# A minibinder against a phage COG2071 protein

The starting design was a helical minibinder of 92 residues, set against a predicted glutamine amidotransferase (COG2071) from an uncultured Caudovirales phage. All structures and effects described here were computed, and none was measured.

Target sequence: MTTLAYSPWGNGSSIKPFDQLFDNAVDAKKYGFQNVDAFVLWGGTDIHPSYYNQSHNRFSQAGRDPSERDVWEWNAMKYCKANDIPIIGVCRGAQFMCAFTGGKLIQHATGHTNGSHSVTTSDGDKFSVTSCHHQMLDLVGTKHELLAWSTEPLSRAYYGETMQPLSHIEPVTFKEPEIVFFPDIKGIAIQGHPEWANENSKFVAACNTYITNYLFEEVWK

Starting binder sequence: QLEEYKKEYEGFSKDERNELAMQVKIQMNSDVEYDDEELKELAKELAGVFLIQFGDKEIAKRLADLFYKMYKLFKANPEEYKEFMEFAKENN

The binder laid two helices across a site made mostly of loops. On helix 2, N18, E19 and M22 met the target's T110–T113 stretch, with M22 also reaching C132 and H133, while I26 lay against target Q61 and H134. On helix 3, L42, E45, L46 and V49 gathered around target R58 and F59, and I52 and Q53 sat by target R156. All mutations below are in the binder.

## Helix 2 and the target's T110–T113 loop

The first variant carried E19L. E19 had rested against target T110 and T113 and hydrogen-bonded to the backbone of G111. Through this mutation, predicted affinity fell sharply, and the binder could no longer be placed with confidence. Leucine has no polar side-chain atoms, so the loss of that hydrogen bond was a likely cause.

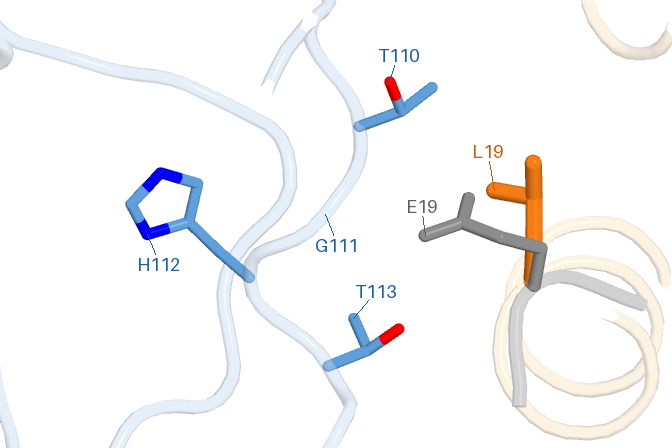
E19L beside target T110, G111, H112 and T113, with the old side chain in gray, the new one in orange and target residues in blue. Here and below, any dashes link polar atoms that lie close in one sampled model; the text follows the consensus of the predictions, so the two can differ.

The next combined N18Q, I26A, Q27K and Q53V. N18 had touched target T113, I26 had met Q61 and H134, and Q27 had grazed F59. Q53 had hydrogen-bonded to target T110 and the backbone of L154 and R156. With these four in place, modelled binding dropped far below the starting design's. No reliable pose emerged. Valine cannot make Q53's side-chain hydrogen bonds and alanine offers less surface than isoleucine, but no single mutation could be blamed.

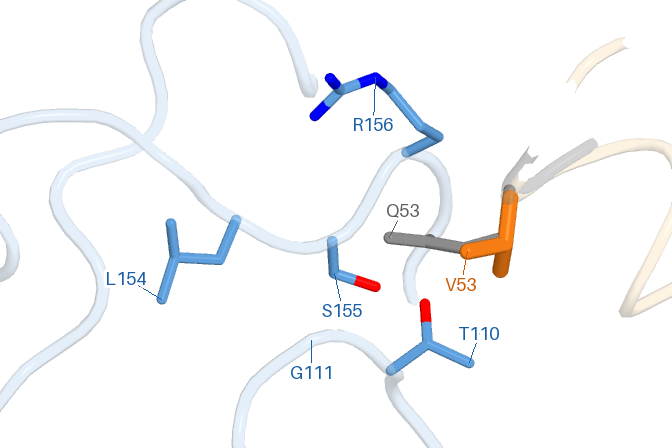
Q53V near target T110, L154, S155 and R156, with the variant laid onto the earlier design's pose.

## Along helix 2 and its edges

K25R, Q27L and E41Q changed residues that had only brushed the target: K25 at Q61 and C132, Q27 at F59, and helix 3's E41 at R58. The binder bearing them was predicted to outperform the starting design and became the current lead. R25 and Q41 kept the same faint contacts, while L27 settled against target F59. A nonpolar side chain beside that aromatic ring may have helped, though it was not tested alone.

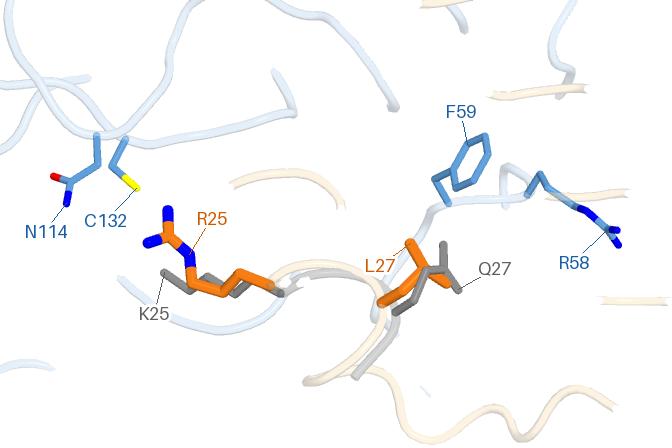
K25R and Q27L with target R58, F59, N114 and C132.

D15R reversed the charge of a helix 2 residue that had no steady contact with the target. The predicted verdict on binding was strongly unfavorable. R15 made no steady contact either, so the contacts did not explain the result.

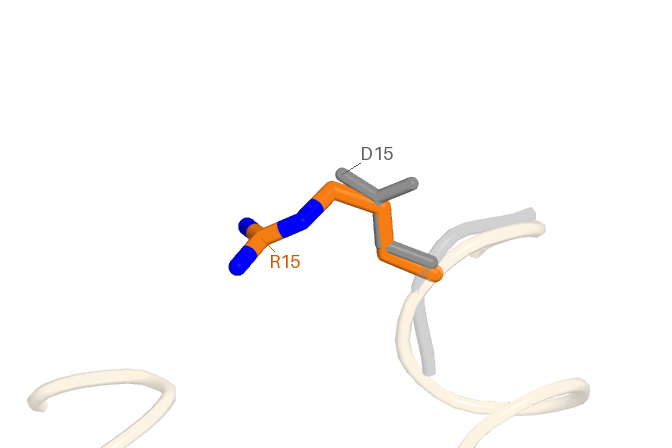
D15R, with no target residue close enough to be drawn.

S30D altered the loop after helix 2, where serine had lightly touched target S60 and Q61. Swapping in aspartate left a much weaker predicted binder than the current lead. Its placement was uncertain. This spot may have had little tolerance for a larger, charged side chain.

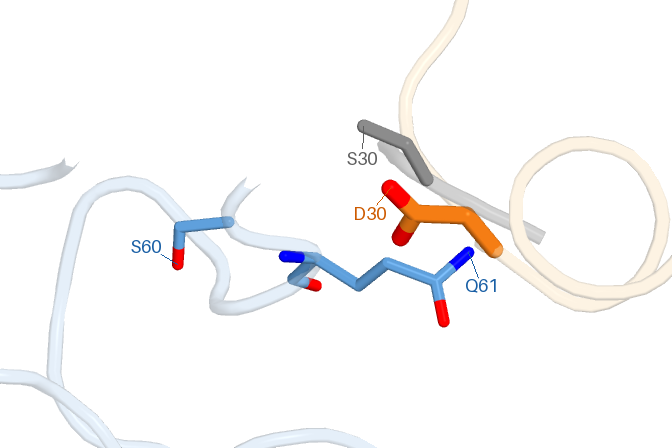
S30D next to target S60 and Q61.

N18G removed a side chain that had leaned on target T113. Compared with the current lead, it produced about equivalent predicted binding, and it was not kept. G18 only skimmed T113, but binder K14 now touched target N114, D15 hydrogen-bonded to N114, and E19 hydrogen-bonded to T113. These new contacts may have offset the loss.

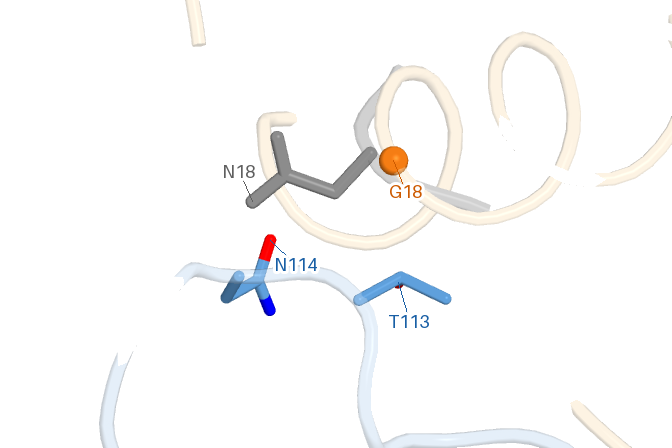
N18G with target T113 and N114.

M22H, I26S and V49F came together. M22 had nestled against target T113, C132 and H133, and I26 against Q61 and H134, with a backbone hydrogen bond to Q61. On helix 3, V49 had grazed target H108, T110, Y159 and M163. Through these mutations, expected affinity fell steeply, and no dependable pose remained. Making two nonpolar contacts more polar could have been responsible, as could crowding by the phenylalanine.

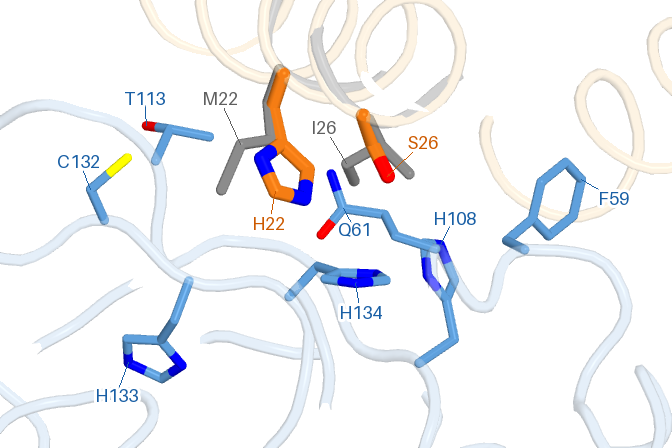
I26S and M22H among target Q61, T113, C132, H133 and H134, with the variant laid onto the earlier design's pose.

## The binder loop and the target's R58–Q61 stretch

The next variant carried R25K, L27P, S30G and K61E. R25 had brushed target Q61 and C132, L27 had lain against F59, and S30 had brushed S60 and Q61. The binder's K61, on helix 4, had no steady target contact. With all four in place, predicted binding rose, and this became the current lead.

K25 now lightly touched target C132, P27 touched Q61, and G30 touched T45 and Q61, while E61 still had no steady contact. Elsewhere, binder V49 pressed against target F59, and N92 gained a hydrogen bond to the backbone of N114. Proline and glycine may have reshaped the end of helix 2 and its loop, though neither was isolated. The L27 contact with F59 evidently was not essential.

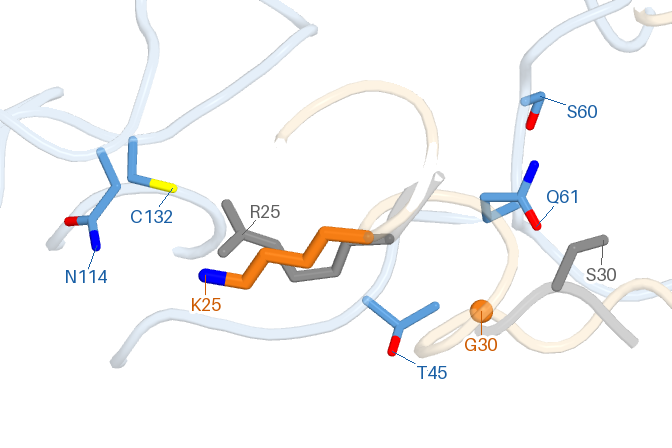
R25K and S30G with target T45, S60, Q61, N114 and C132.

G30S, Y34S, Q41K and E45S followed. G30 had skimmed target T45 and Q61, Y34 had hydrogen-bonded to Q61, Q41 had grazed R58, and E45 had rested on R58 and F59. The binder bearing this set fell far short of the current lead in predicted binding. It had no trustworthy pose. Serine was probably too short to replace the tyrosine's bond, and removing an acid while adding a lysine near R58 could have worsened the electrostatics.

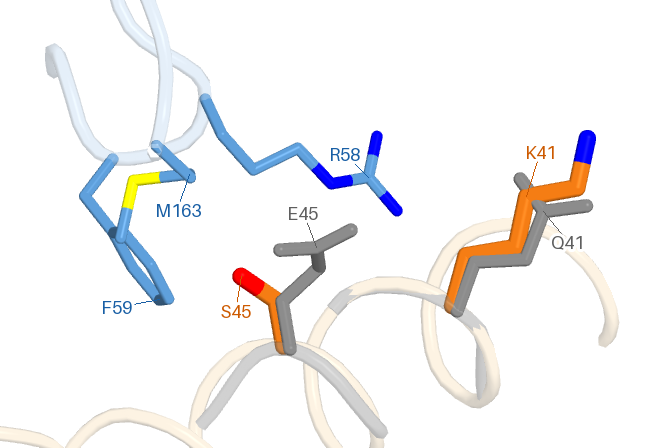
E45S and Q41K near target R58, F59 and M163, with the variant laid onto the earlier design's pose.

Another variant joined I26M, L42K and N92T. I26 had contacted target Q61 and H134, L42 had contacted R58 and F59, and N92 had bonded to the N114 backbone. The computed verdict on binding was heavily unfavorable, and the pose was unresolved. Lysine would put a positive charge beside target R58 in place of a nonpolar contact, although the other two mutations may also have contributed.

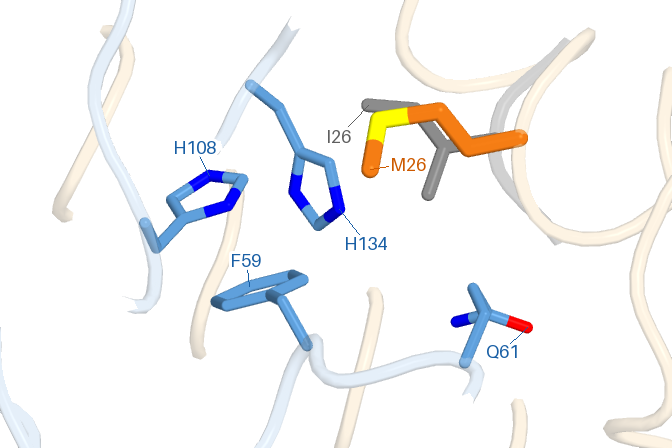
I26M with target F59, Q61, H108 and H134, the variant laid onto the earlier design's pose.

## Across helices 2 and 3

E19K, D31H and I52W were tried together. E19 had touched target T110 and bonded to the G111 backbone, D31 had shared a backbone-to-backbone hydrogen bond with Q61, and I52 had leaned on R156. Swapping in the three gave a far weaker predicted binder. No position for it could be assigned with confidence. Lysine cannot accept a hydrogen bond as glutamate does, and tryptophan may have been too bulky beside R156, but these effects were not separated.

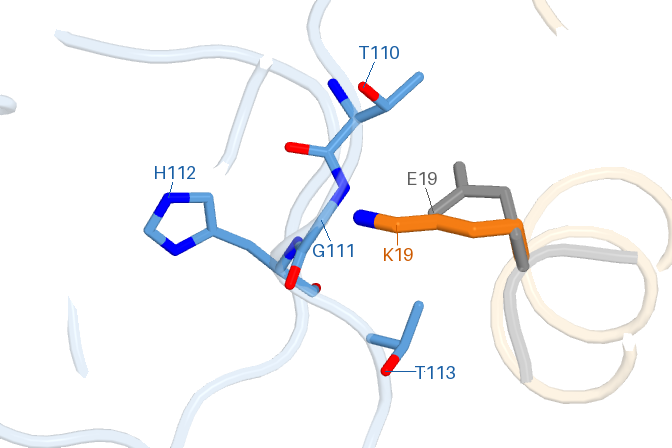
E19K near target T110, G111, H112 and T113, with the variant laid onto the earlier design's pose.

E19D, L42M and L46K changed that same glutamate along with two leucines, L42 against target R58 and F59, and L46 against F59. Compared with the current lead, they produced much looser predicted binding. The docking was again uncertain. Aspartate keeps the charge but may not reach G111, and lysine would be a poor substitute for leucine against F59. Either could have mattered.

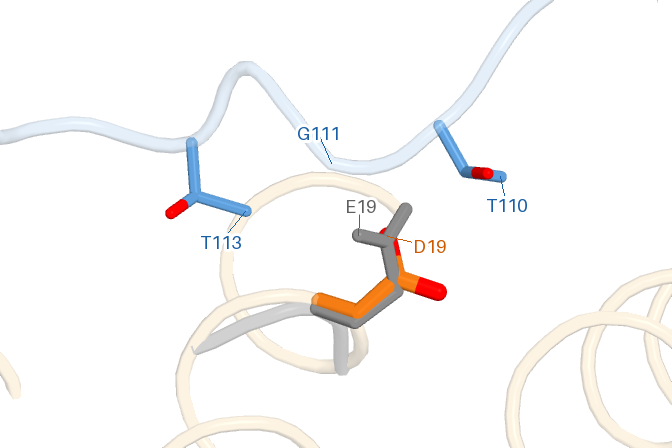
E19D by target T110, G111 and T113, with the variant laid onto the earlier design's pose.

F50L shrank a helix 3 residue that had no steady target contact. Through this single mutation, predicted affinity rose, and the variant became the current lead. L50 made no steady contact either, but its neighbor V49 gained one with target Y159. The effect was probably indirect, perhaps a small adjustment in how helix 3 sat.

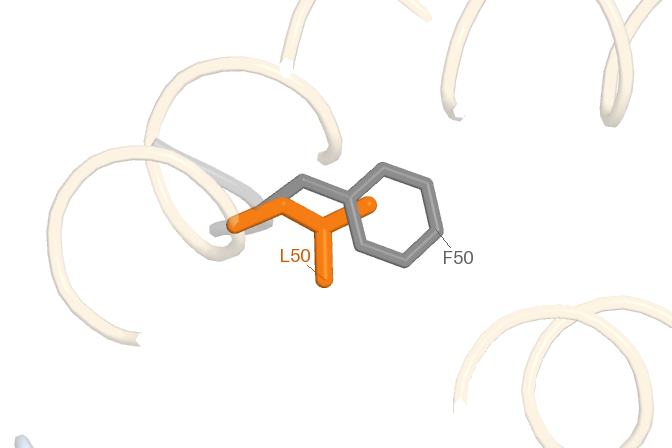
F50L, with no target residue near enough to be shown.

M22V, G30Q and Y34T came next. M22 had lain against target T113, C132 and H133, G30 had brushed T45 and Q61, and Y34 had bonded to Q61. With these in place, modelled binding fell a long way, and no convincing pose was found. Valine and threonine probably lacked the reach of the residues they replaced, while glutamine may have crowded the loop.

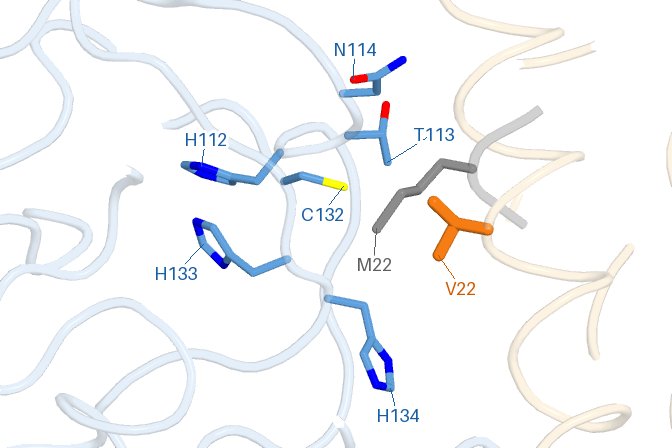
M22V with target T113, N114, C132, H133 and H134.

L42E replaced the leucine resting on target R58 and F59. The binder bearing it was predicted to underperform the current lead by a wide margin. E42 made no steady target contact and the pose shifted, costing binder Q53 its side-on contact with target R156 and N92 its bond to N114. An acid might seem a good partner for R58, but nonpolar packing appeared to matter more here.

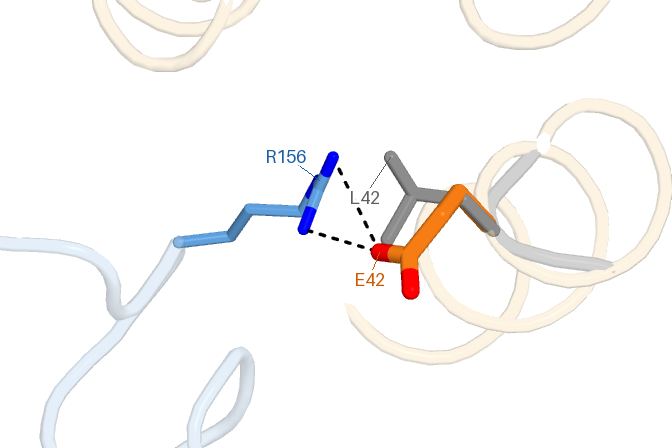
L42E and target R156, with the old binder laid onto the new pose.

E19W, K25L, E45F and I52Q altered both helices. E19 had engaged target T110 and G111, K25 had met C132, E45 had met R58 and F59, and I52 had met R156. The predicted verdict on binding was very unfavorable, with no credible pose. Bulky aromatics in place of two glutamates plausibly removed useful polar interactions, though the four mutations could not be told apart.

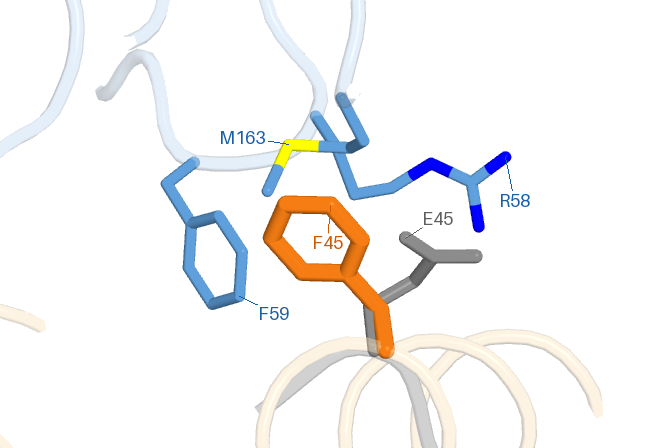
E45F near target R58, F59 and M163, with the variant laid onto the earlier design's pose.

## What the target favors

The best design overall was the F50L variant, which differed from the start by Q27P, S30G, E41Q, F50L and K61E. It was predicted to bind far better than the starting design, with a confidently modelled interface.

Final binder sequence: QLEEYKKEYEGFSKDERNELAMQVKIPMNGDVEYDDEELKQLAKELAGVLLIQFGDKEIAERLADLFYKMYKLFKANPEEYKEFMEFAKENN

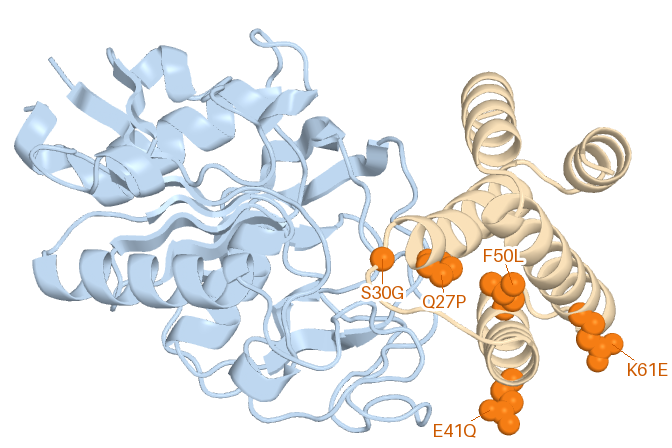
The final complex, with the target in pale blue, the binder in pale orange and the side chains that differ from the start as orange spheres.

The predictions favored glutamate at binder position 19, bonded to the target's G111 backbone, and leucine at 42, against target R58 and F59. Single mutations supported both. They also favored a small, uncharged residue at 30 and leucine over phenylalanine at 50, while N18 appeared dispensable.

Other preferences rested on the modelled contacts and on combined mutations, so they were less certain. Nonpolar M22 and I26 suited the target surface around C132–H134, L46 and V49 suited F59, and I52 suited R156. Among the polar contacts, E45 lay beside target R58, Y34 and the D31 backbone bonded to Q61, and Q53 bonded to T110 and the L154 and R156 backbone.

The predictions argued against replacing E19, putting a charge at 30 or 42, or placing arginine at 15. The gains all came from mutations at the rim of the interface or away from it, with the central side chains left intact.